Student: The target is an ArnR1-like winged helix-turn-helix domain-containing protein from Candidatus Verstraetearchaeota, with this sequence: MEKKKFTVMQELIFEGILRKVSDMNKLENTEVSSGDILGFIASEMTKKKDTGIKGAVAGTKGWADMFRLALKDLVQMGYVKEKKGLISSKITMTKAGLEAYEEYKKQT

The starting design, a 64-residue minibinder, is: MTKAQRLFKKAFITAGLIVIANENLSEMPDEGSPKYKLVKRMAKKLERRDDRLMRRLYKALAAQ

Backbone model:
């Protein structure tokens, strides 16, 4: 069986969702806003104190694009669902996404 | 969090919302519709906010 591989941005999206899930029985009914996930990702990026915030800042628009691409990939894989609003989205992790991500984390 | 970290968080969120808004605009067939015009106006407001946040952020970084 081949191992699942996720990019760093995909990992951050998963973690951004999971931190808001209080009851795993409600996983697929717990909607997390795109803004909340983006805020979590930004916070994680600033924790890299040695290579620092200057690198993250220089790439801000590029990272926003990569967030969108990573999210679309996870939707296409069936690991998250996206409910689009006008300028934001509500994101839900699927059971398949949780299983794939948990299998992936066992490799680390 | 430092001032620069707080500004970066706000700027990154804003940039992400701009990307989502622009994708929504590209998927709308009627550029004359009220919905399209509303999202376009909101995206432009977000772009101005992001420009201001980024300028403040670079100033804060230069002061370190």
């Amino acid at each position: 069986m081949e191992k699942k591989k996720f990019t760093v941005m995909q990992e951050l999206i998963f973690e951004g969702i999971l931190r808001k899930v209080s009851d795993m029985n409600k996983l697929e009914n717990t909607e997390v806003s795109s803004g909340d996930i983006l805020g979590f990702i930004a916070s994680e990026m600033t924790k890299k104190k040695d290579t620092g915030i200057k690198g993250a800042v220089a790439g801000t628009k590029g990272w926003a694009d990569m967030f969108r691409l990573a999210l679309k990939d996870l939707v296409q894989m069936g690991y998250v669902k996206e409910k689009k609003g006008l300028i934001s989205s509500k994101i839900t992790m699927t059971k398949a996404g949780l299983e794939a991500y948990e299998e992936y984390k066992k490799q680390t | 969090m430092t001032k620069a970290q707080r500004l970066f968080k706000k700027a990154f969120i804003t940039a992400g919302l701009i990307v989502i808004a622009n994708e929504n605009l590209s998927e709308m067939p009627d550029e004359g519709s009220p919905k399209y015009k509303l999202v376009k106006r909101m995206a432009k407001k977000l772009e101005r906010r992001d420009d201001r946040l980024m300028r403040r952020l670079y100033k804060a970084l230069a002061a370190q």

Where do they meet?

Tutor: The binder's first helix lies across a largely nonpolar helical surface that includes target Leu38, Ala42, Met45, Val57 and Ala64. It continues toward the target's basic Arg68, Lys72 and Lys84 and the loop from Gly85 to Ser88. The binder's second helix also touches that loop and target Val57. Every structure and binding outcome here is a computer prediction, not a measurement.

Student: Binder Ala15, in the first helix, only grazes target Thr60 and Ala64. What happens with phenylalanine in its place?

Tutor: Predicted binding is greatly reduced. The ring rests against target Lys61 and Ala64, and binder Phe12 gains Thr60, but binder Val19 loses Ala64 and Glu23 stops packing against Lys72. The bulky ring probably wedges the helices apart. The starting design remains our baseline, the best so far.

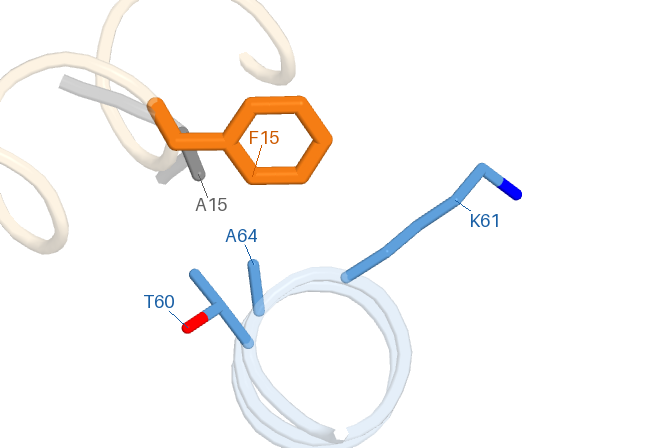
Phenylalanine in place of binder Ala15 near target Thr60, Lys61 and Ala64, with the old side chain gray, the new one orange and target residues blue. In every panel, a dashed line is a polar contact in that particular model; only those that persist from model to model count as bonds in the text.

Student: Further along, binder Ala21 sits against target Ile87. How about leucine in place of Ala21?

Tutor: That mutant is predicted to bind more weakly. Leucine keeps the Ile87 contact and binder Leu17 reaches target Leu38, but binder Ile20 loses Ser88, and Asn24 loses its hydrogen bonds to the loop's backbone. The extra bulk seems to displace the loop.

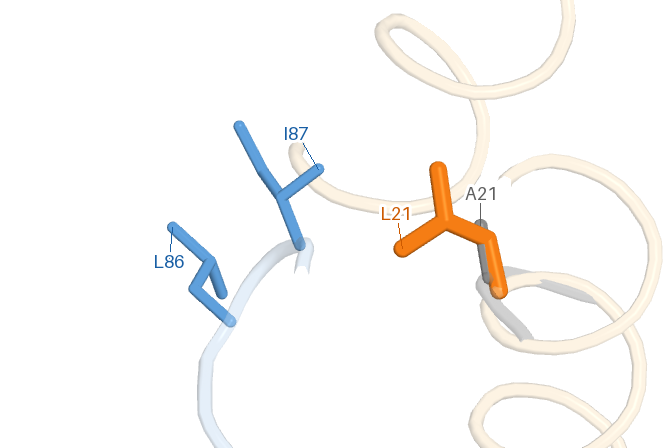
Leucine in place of binder Ala21, beside target Leu86 and Ile87.

Student: Those hydrogen bonds run to target Gly85 and Leu86. What about alanine in place of binder Asn24?

Tutor: The mutation is computed to be unfavorable. Alanine just brushes target Leu86. Its methyl group is probably too short to fill the space by the loop, and it cannot hydrogen-bond to compensate.

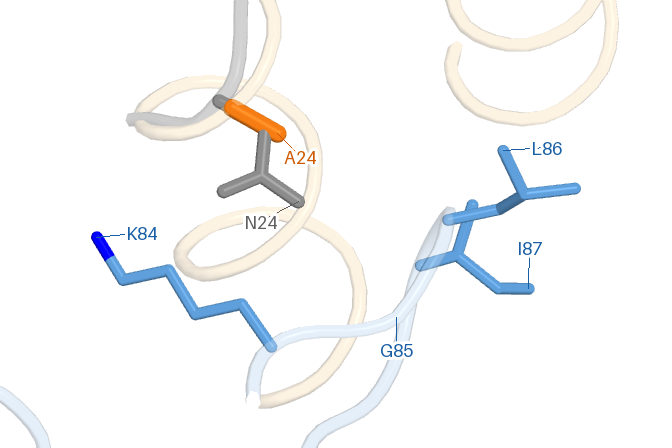
Alanine in place of binder Asn24, with target Lys84 through Ile87.

Student: Binder Glu27, also in the first helix, forms a salt bridge with target Lys84. And with proline in its place?

Tutor: The mutant is predicted to bind far worse. Proline makes no lasting contact with the target. The bridge is gone, but the larger problem may be the backbone: proline lacks the amide hydrogen a helix relies on and could distort this stretch.

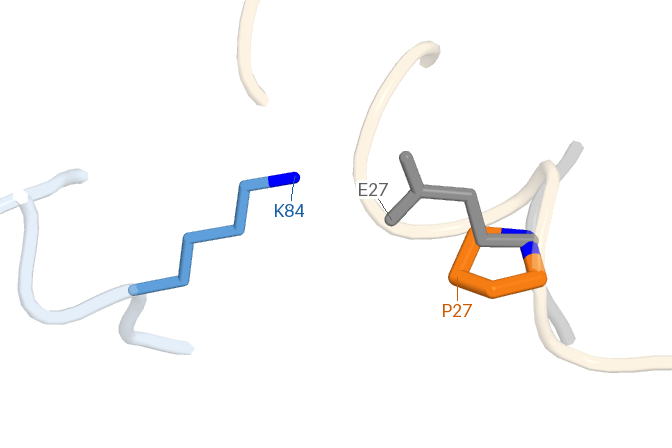
Proline in place of binder Glu27, near target Lys84.

Student: In the second helix, binder Leu46 hardly reaches target Ile87. What does glutamate in its place do?

Tutor: Predicted binding is essentially unchanged. Glutamate lies against Ile87, perhaps using its methylene groups while its charge stays in water. The baseline keeps leucine.

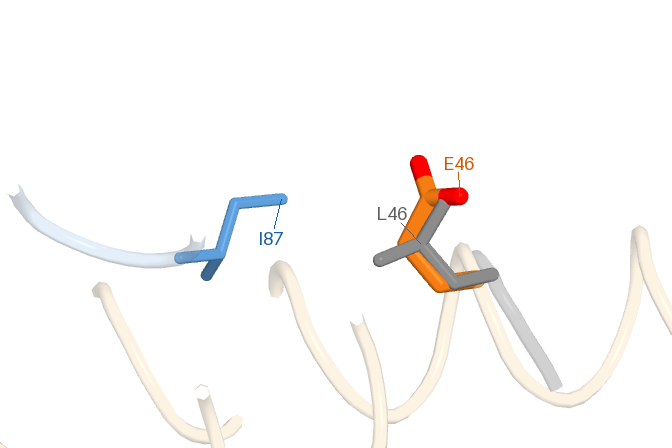
Glutamate in place of binder Leu46, beside target Ile87.

Student: Back at the contact with target Ile87, how does glutamine fare in place of binder Ala21?

Tutor: It is predicted to bind worse. Glutamine touches Ile87 and hydrogen-bonds to the backbone of target Leu86 and Ile87, and binder Leu17 again reaches Leu38. Yet binder Ile20 loses Ser88, Glu23 its bridge to Lys84, and Asn24 its bond to Gly85. As with leucine, size is the likely trouble.

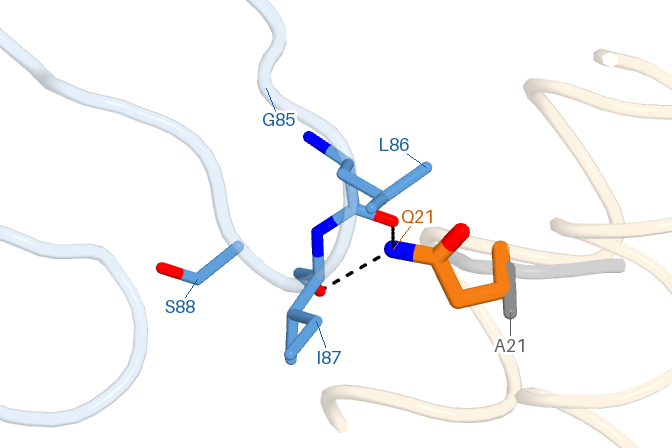
Glutamine in place of binder Ala21, with target Gly85 through Ser88.

Student: Binder Asp50, in the second helix, has no consistent contact with the target. What about tyrosine in its place?

Tutor: Predicted binding is improved, and this mutant becomes the baseline. Tyrosine settles against target Thr60, which binder Phe8 now touches too. The ring probably spans a gap that aspartate cannot, extending the buried surface.

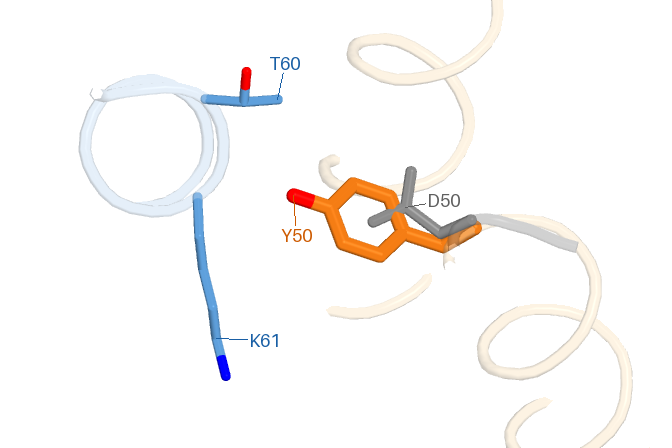
Tyrosine in place of binder Asp50, near target Thr60 and Lys61.

Student: Binder Leu17, in the first helix, rests on target Ser88. What comes of methionine in its place?

Tutor: This mutant is predicted to bind more tightly, so Met17 joins Tyr50 in the baseline. Methionine packs against target Ile87 instead, and binder Ile20 gains Arg68, although binder Ala21 eases off Ile87 and Lys35 off Leu86. A flexible, unbranched side chain may fit the nonpolar loop better.

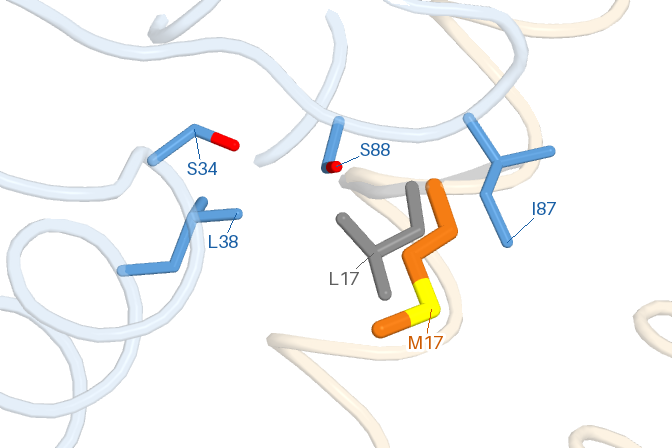
Methionine in place of binder Leu17, with target Ser34, Leu38, Ile87 and Ser88.

Student: So binder Ile20 now touches target Arg68, Ile87 and Ser88. What if threonine takes its place?

Tutor: Predicted binding stays about level, and isoleucine is retained. Threonine keeps only Ile87, which suggests that the other contacts contribute little.

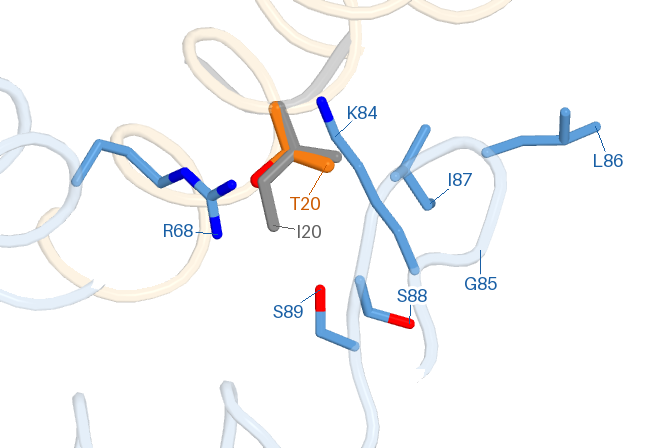
Threonine in place of binder Ile20, with target Arg68 and Lys84 through Ser89.

Student: Its neighbor, binder Val19, lies against target Ala64 and Arg68. And isoleucine in place of Val19?

Tutor: There is no clear change in predicted binding, so valine stays. Isoleucine holds both contacts and adds target Asp65, a charged residue that presumably offers little to an extra nonpolar carbon.

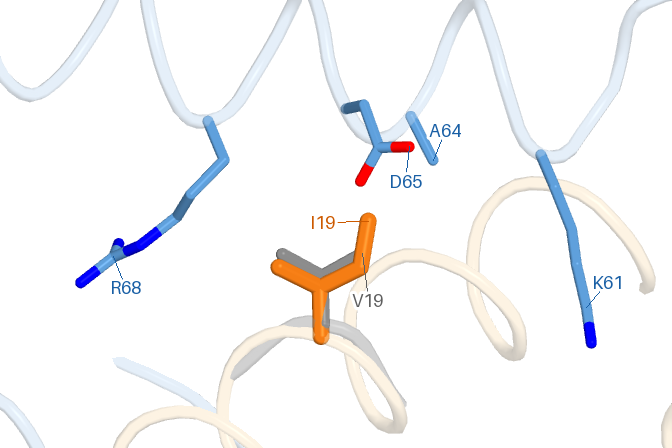
Isoleucine in place of binder Val19, with target Lys61, Ala64, Asp65 and Arg68.

Student: What about glutamine in place of binder Ile20, between target Arg68 and the loop?

Tutor: The mutation is computed to be neutral and is not kept. Glutamine retains isoleucine's contacts, adds target Lys84, and hydrogen-bonds to Arg68, Ser89 and the backbone of Gly85 and Ser88. Those bonds may merely replace ones the same groups would make with water.

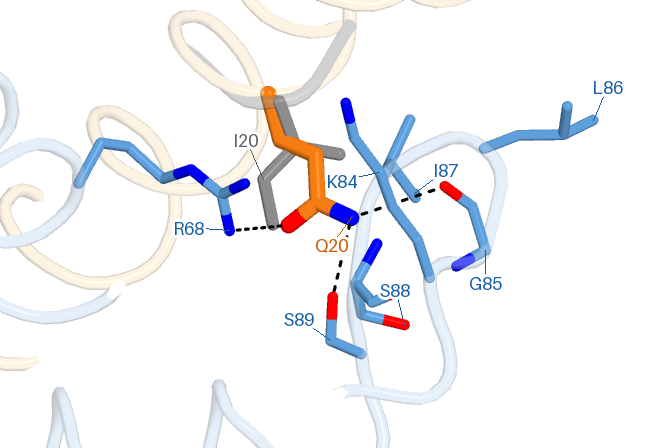
Glutamine in place of binder Ile20, with target Arg68 and Lys84 through Ser89.

Student: In this baseline, binder Asn24 hydrogen-bonds to target Lys84 as well as the Gly85 and Leu86 backbone. How does methionine do in its place?

Tutor: It is predicted to bind about as well, and asparagine stays. Methionine only skims those residues, and binder Ile20 loses Arg68. The hydrogen bonds therefore look replaceable. Methionine may fill space that alanine leaves empty, though the contacts don't establish that, and the baselines differ.

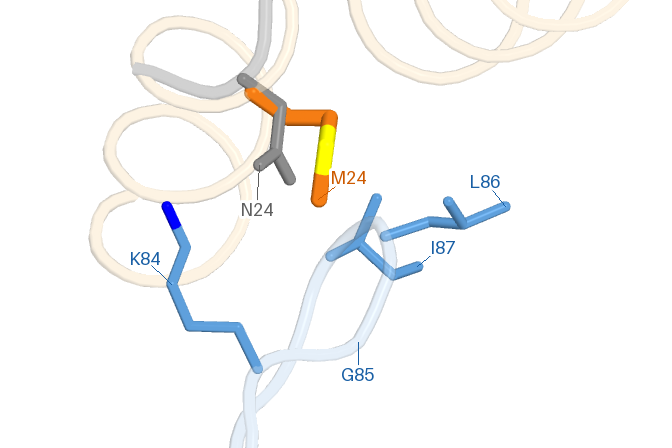
Methionine in place of binder Asn24, with target Lys84 through Ile87.

Student: Binder Leu57, in the second helix, meets target Val57. What about methionine in place of Leu57?

Tutor: Predicted binding is effectively unchanged. Methionine makes the same contact, so either nonpolar side chain seems adequate. Leucine remains.

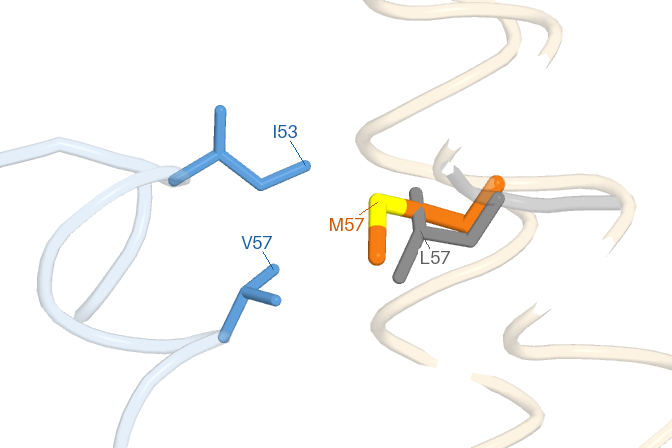
Methionine in place of binder Leu57, near target Ile53 and Val57.

Student: Returning to the salt bridge with target Lys84, what does aspartate do in place of binder Glu27?

Tutor: It is computed to be neither favorable nor unfavorable, so glutamate stays. The shorter side chain scarcely reaches Lys84, and the bridge disappears. That points to backbone disruption as the main cost of proline.

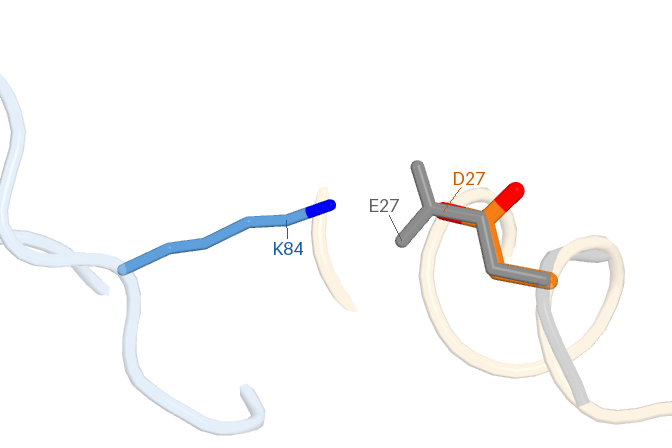
Aspartate in place of binder Glu27, near target Lys84.

Student: Binder Ala21 now only brushes target Leu86 and Ile87. What happens with glutamate in its place?

Tutor: Predicted binding is reduced. Glutamate presses against Ile87, while binder Val39 loses Leu86, Met42 loses Ile87, and even the distant Phe12 loses Met45. Nonpolar, polar and charged replacements have all been unfavorable here, suggesting a shortage of room.

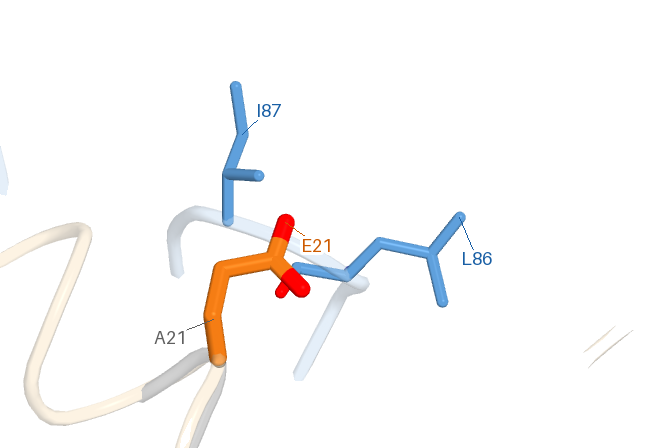
Glutamate in place of binder Ala21, beside target Leu86 and Ile87.

Student: Early in the first helix, binder Phe8 nestles among target Ala42, Met45, Thr46, Ile53, Ala56, Val57 and Thr60. And glutamate in place of Phe8?

Tutor: The mutant is predicted to bind more weakly. Glutamate trades that packing for a salt bridge with target Lys49. Binder Ala15 gains Lys61, but Gln5 loses Ile53 and Phe12 loses Met45. An ion pair apparently cannot make up for emptying a nonpolar pocket.

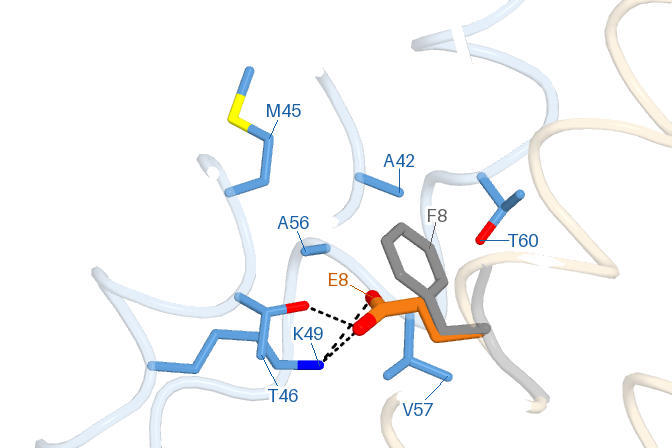
Glutamate in place of binder Phe8, with target Ala42, Met45, Thr46, Lys49, Ala56, Val57 and Thr60.

Student: Binder Met42, in the second helix, leans on target Ile87. How about arginine in its place?

Tutor: Predicted binding holds roughly steady, and methionine is kept. Arginine also lies against Ile87, probably through the nonpolar stem of its side chain.

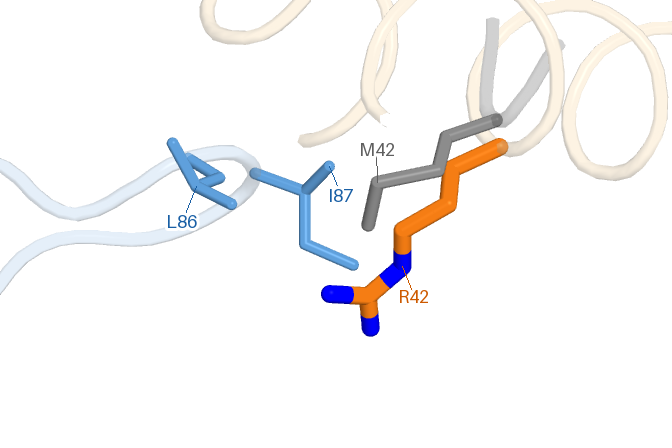
Arginine in place of binder Met42, beside target Leu86 and Ile87.

Student: Binder Lys9, in the first helix, covers target Gly39 and Ala42. What does leucine in its place do?

Tutor: The mutant is predicted to bind much like the baseline, which keeps lysine. Leucine covers the same residues, suggesting that the carbon chain matters here more than the charge.

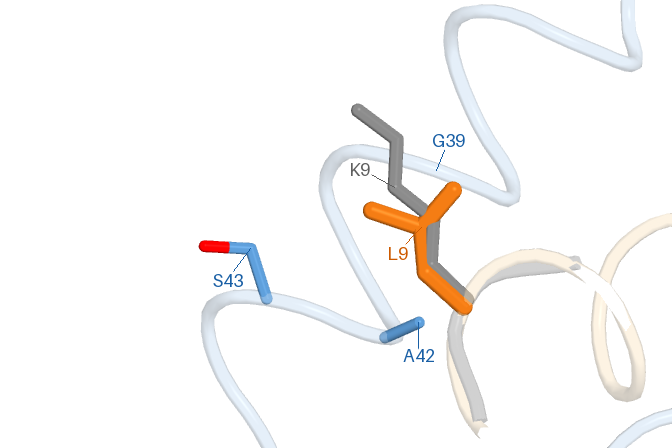
Leucine in place of binder Lys9, with target Gly39, Ala42 and Ser43.

Student: Which design comes out best overall?

Tutor: The one with tyrosine in place of Asp50 and methionine in place of Leu17. It is predicted to bind far better than the starting design, and its interface is modelled with confidence. Its sequence is: MTKAQRLFKKAFITAGMIVIANENLSEMPDEGSPKYKLVKRMAKKLERRYDRLMRRLYKALAAQ

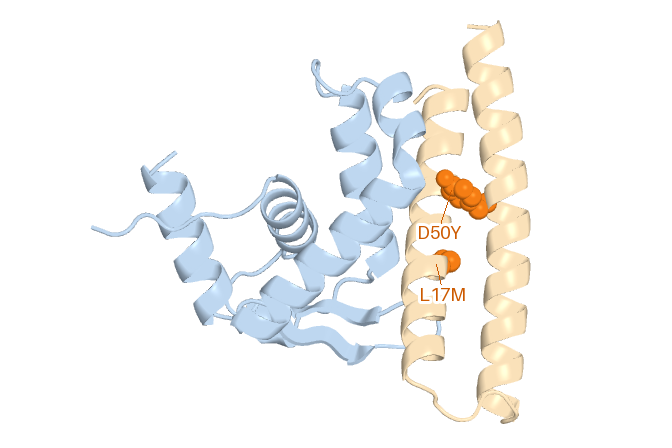
The final complex, with the target pale blue, the binder pale orange and the side chains that differ from the start as orange spheres.

Student: What does this target want from a binder?

Tutor: The predictions favor a nonpolar core, with binder Phe8 in the pocket around target Met45, Ile53 and Val57. Binder Phe12 lies alongside, against target Leu38, Ile41 and Trp63, although no mutant tests it. They also favor an aromatic side chain at binder position 50, over target Thr60 and Lys61, and flexible methionine at 17, against target Ile87.

Binder positions 15 and 21 do best with small alanine, while 24 accepts asparagine or methionine. Positions 9, 19, 20, 42, 46 and 57 tolerate the replacements tried, with no predicted gain. Binder Glu23 pairs with target Arg68, Lys72 and Lys84, but its importance is untested, and the bridge from Glu27 appears dispensable.

The predictions argue against bulk at 15 or 21, an acidic side chain at 8, alanine at 24 and proline at 27. On this surface, they favor a close fit over added hydrogen bonds or salt bridges.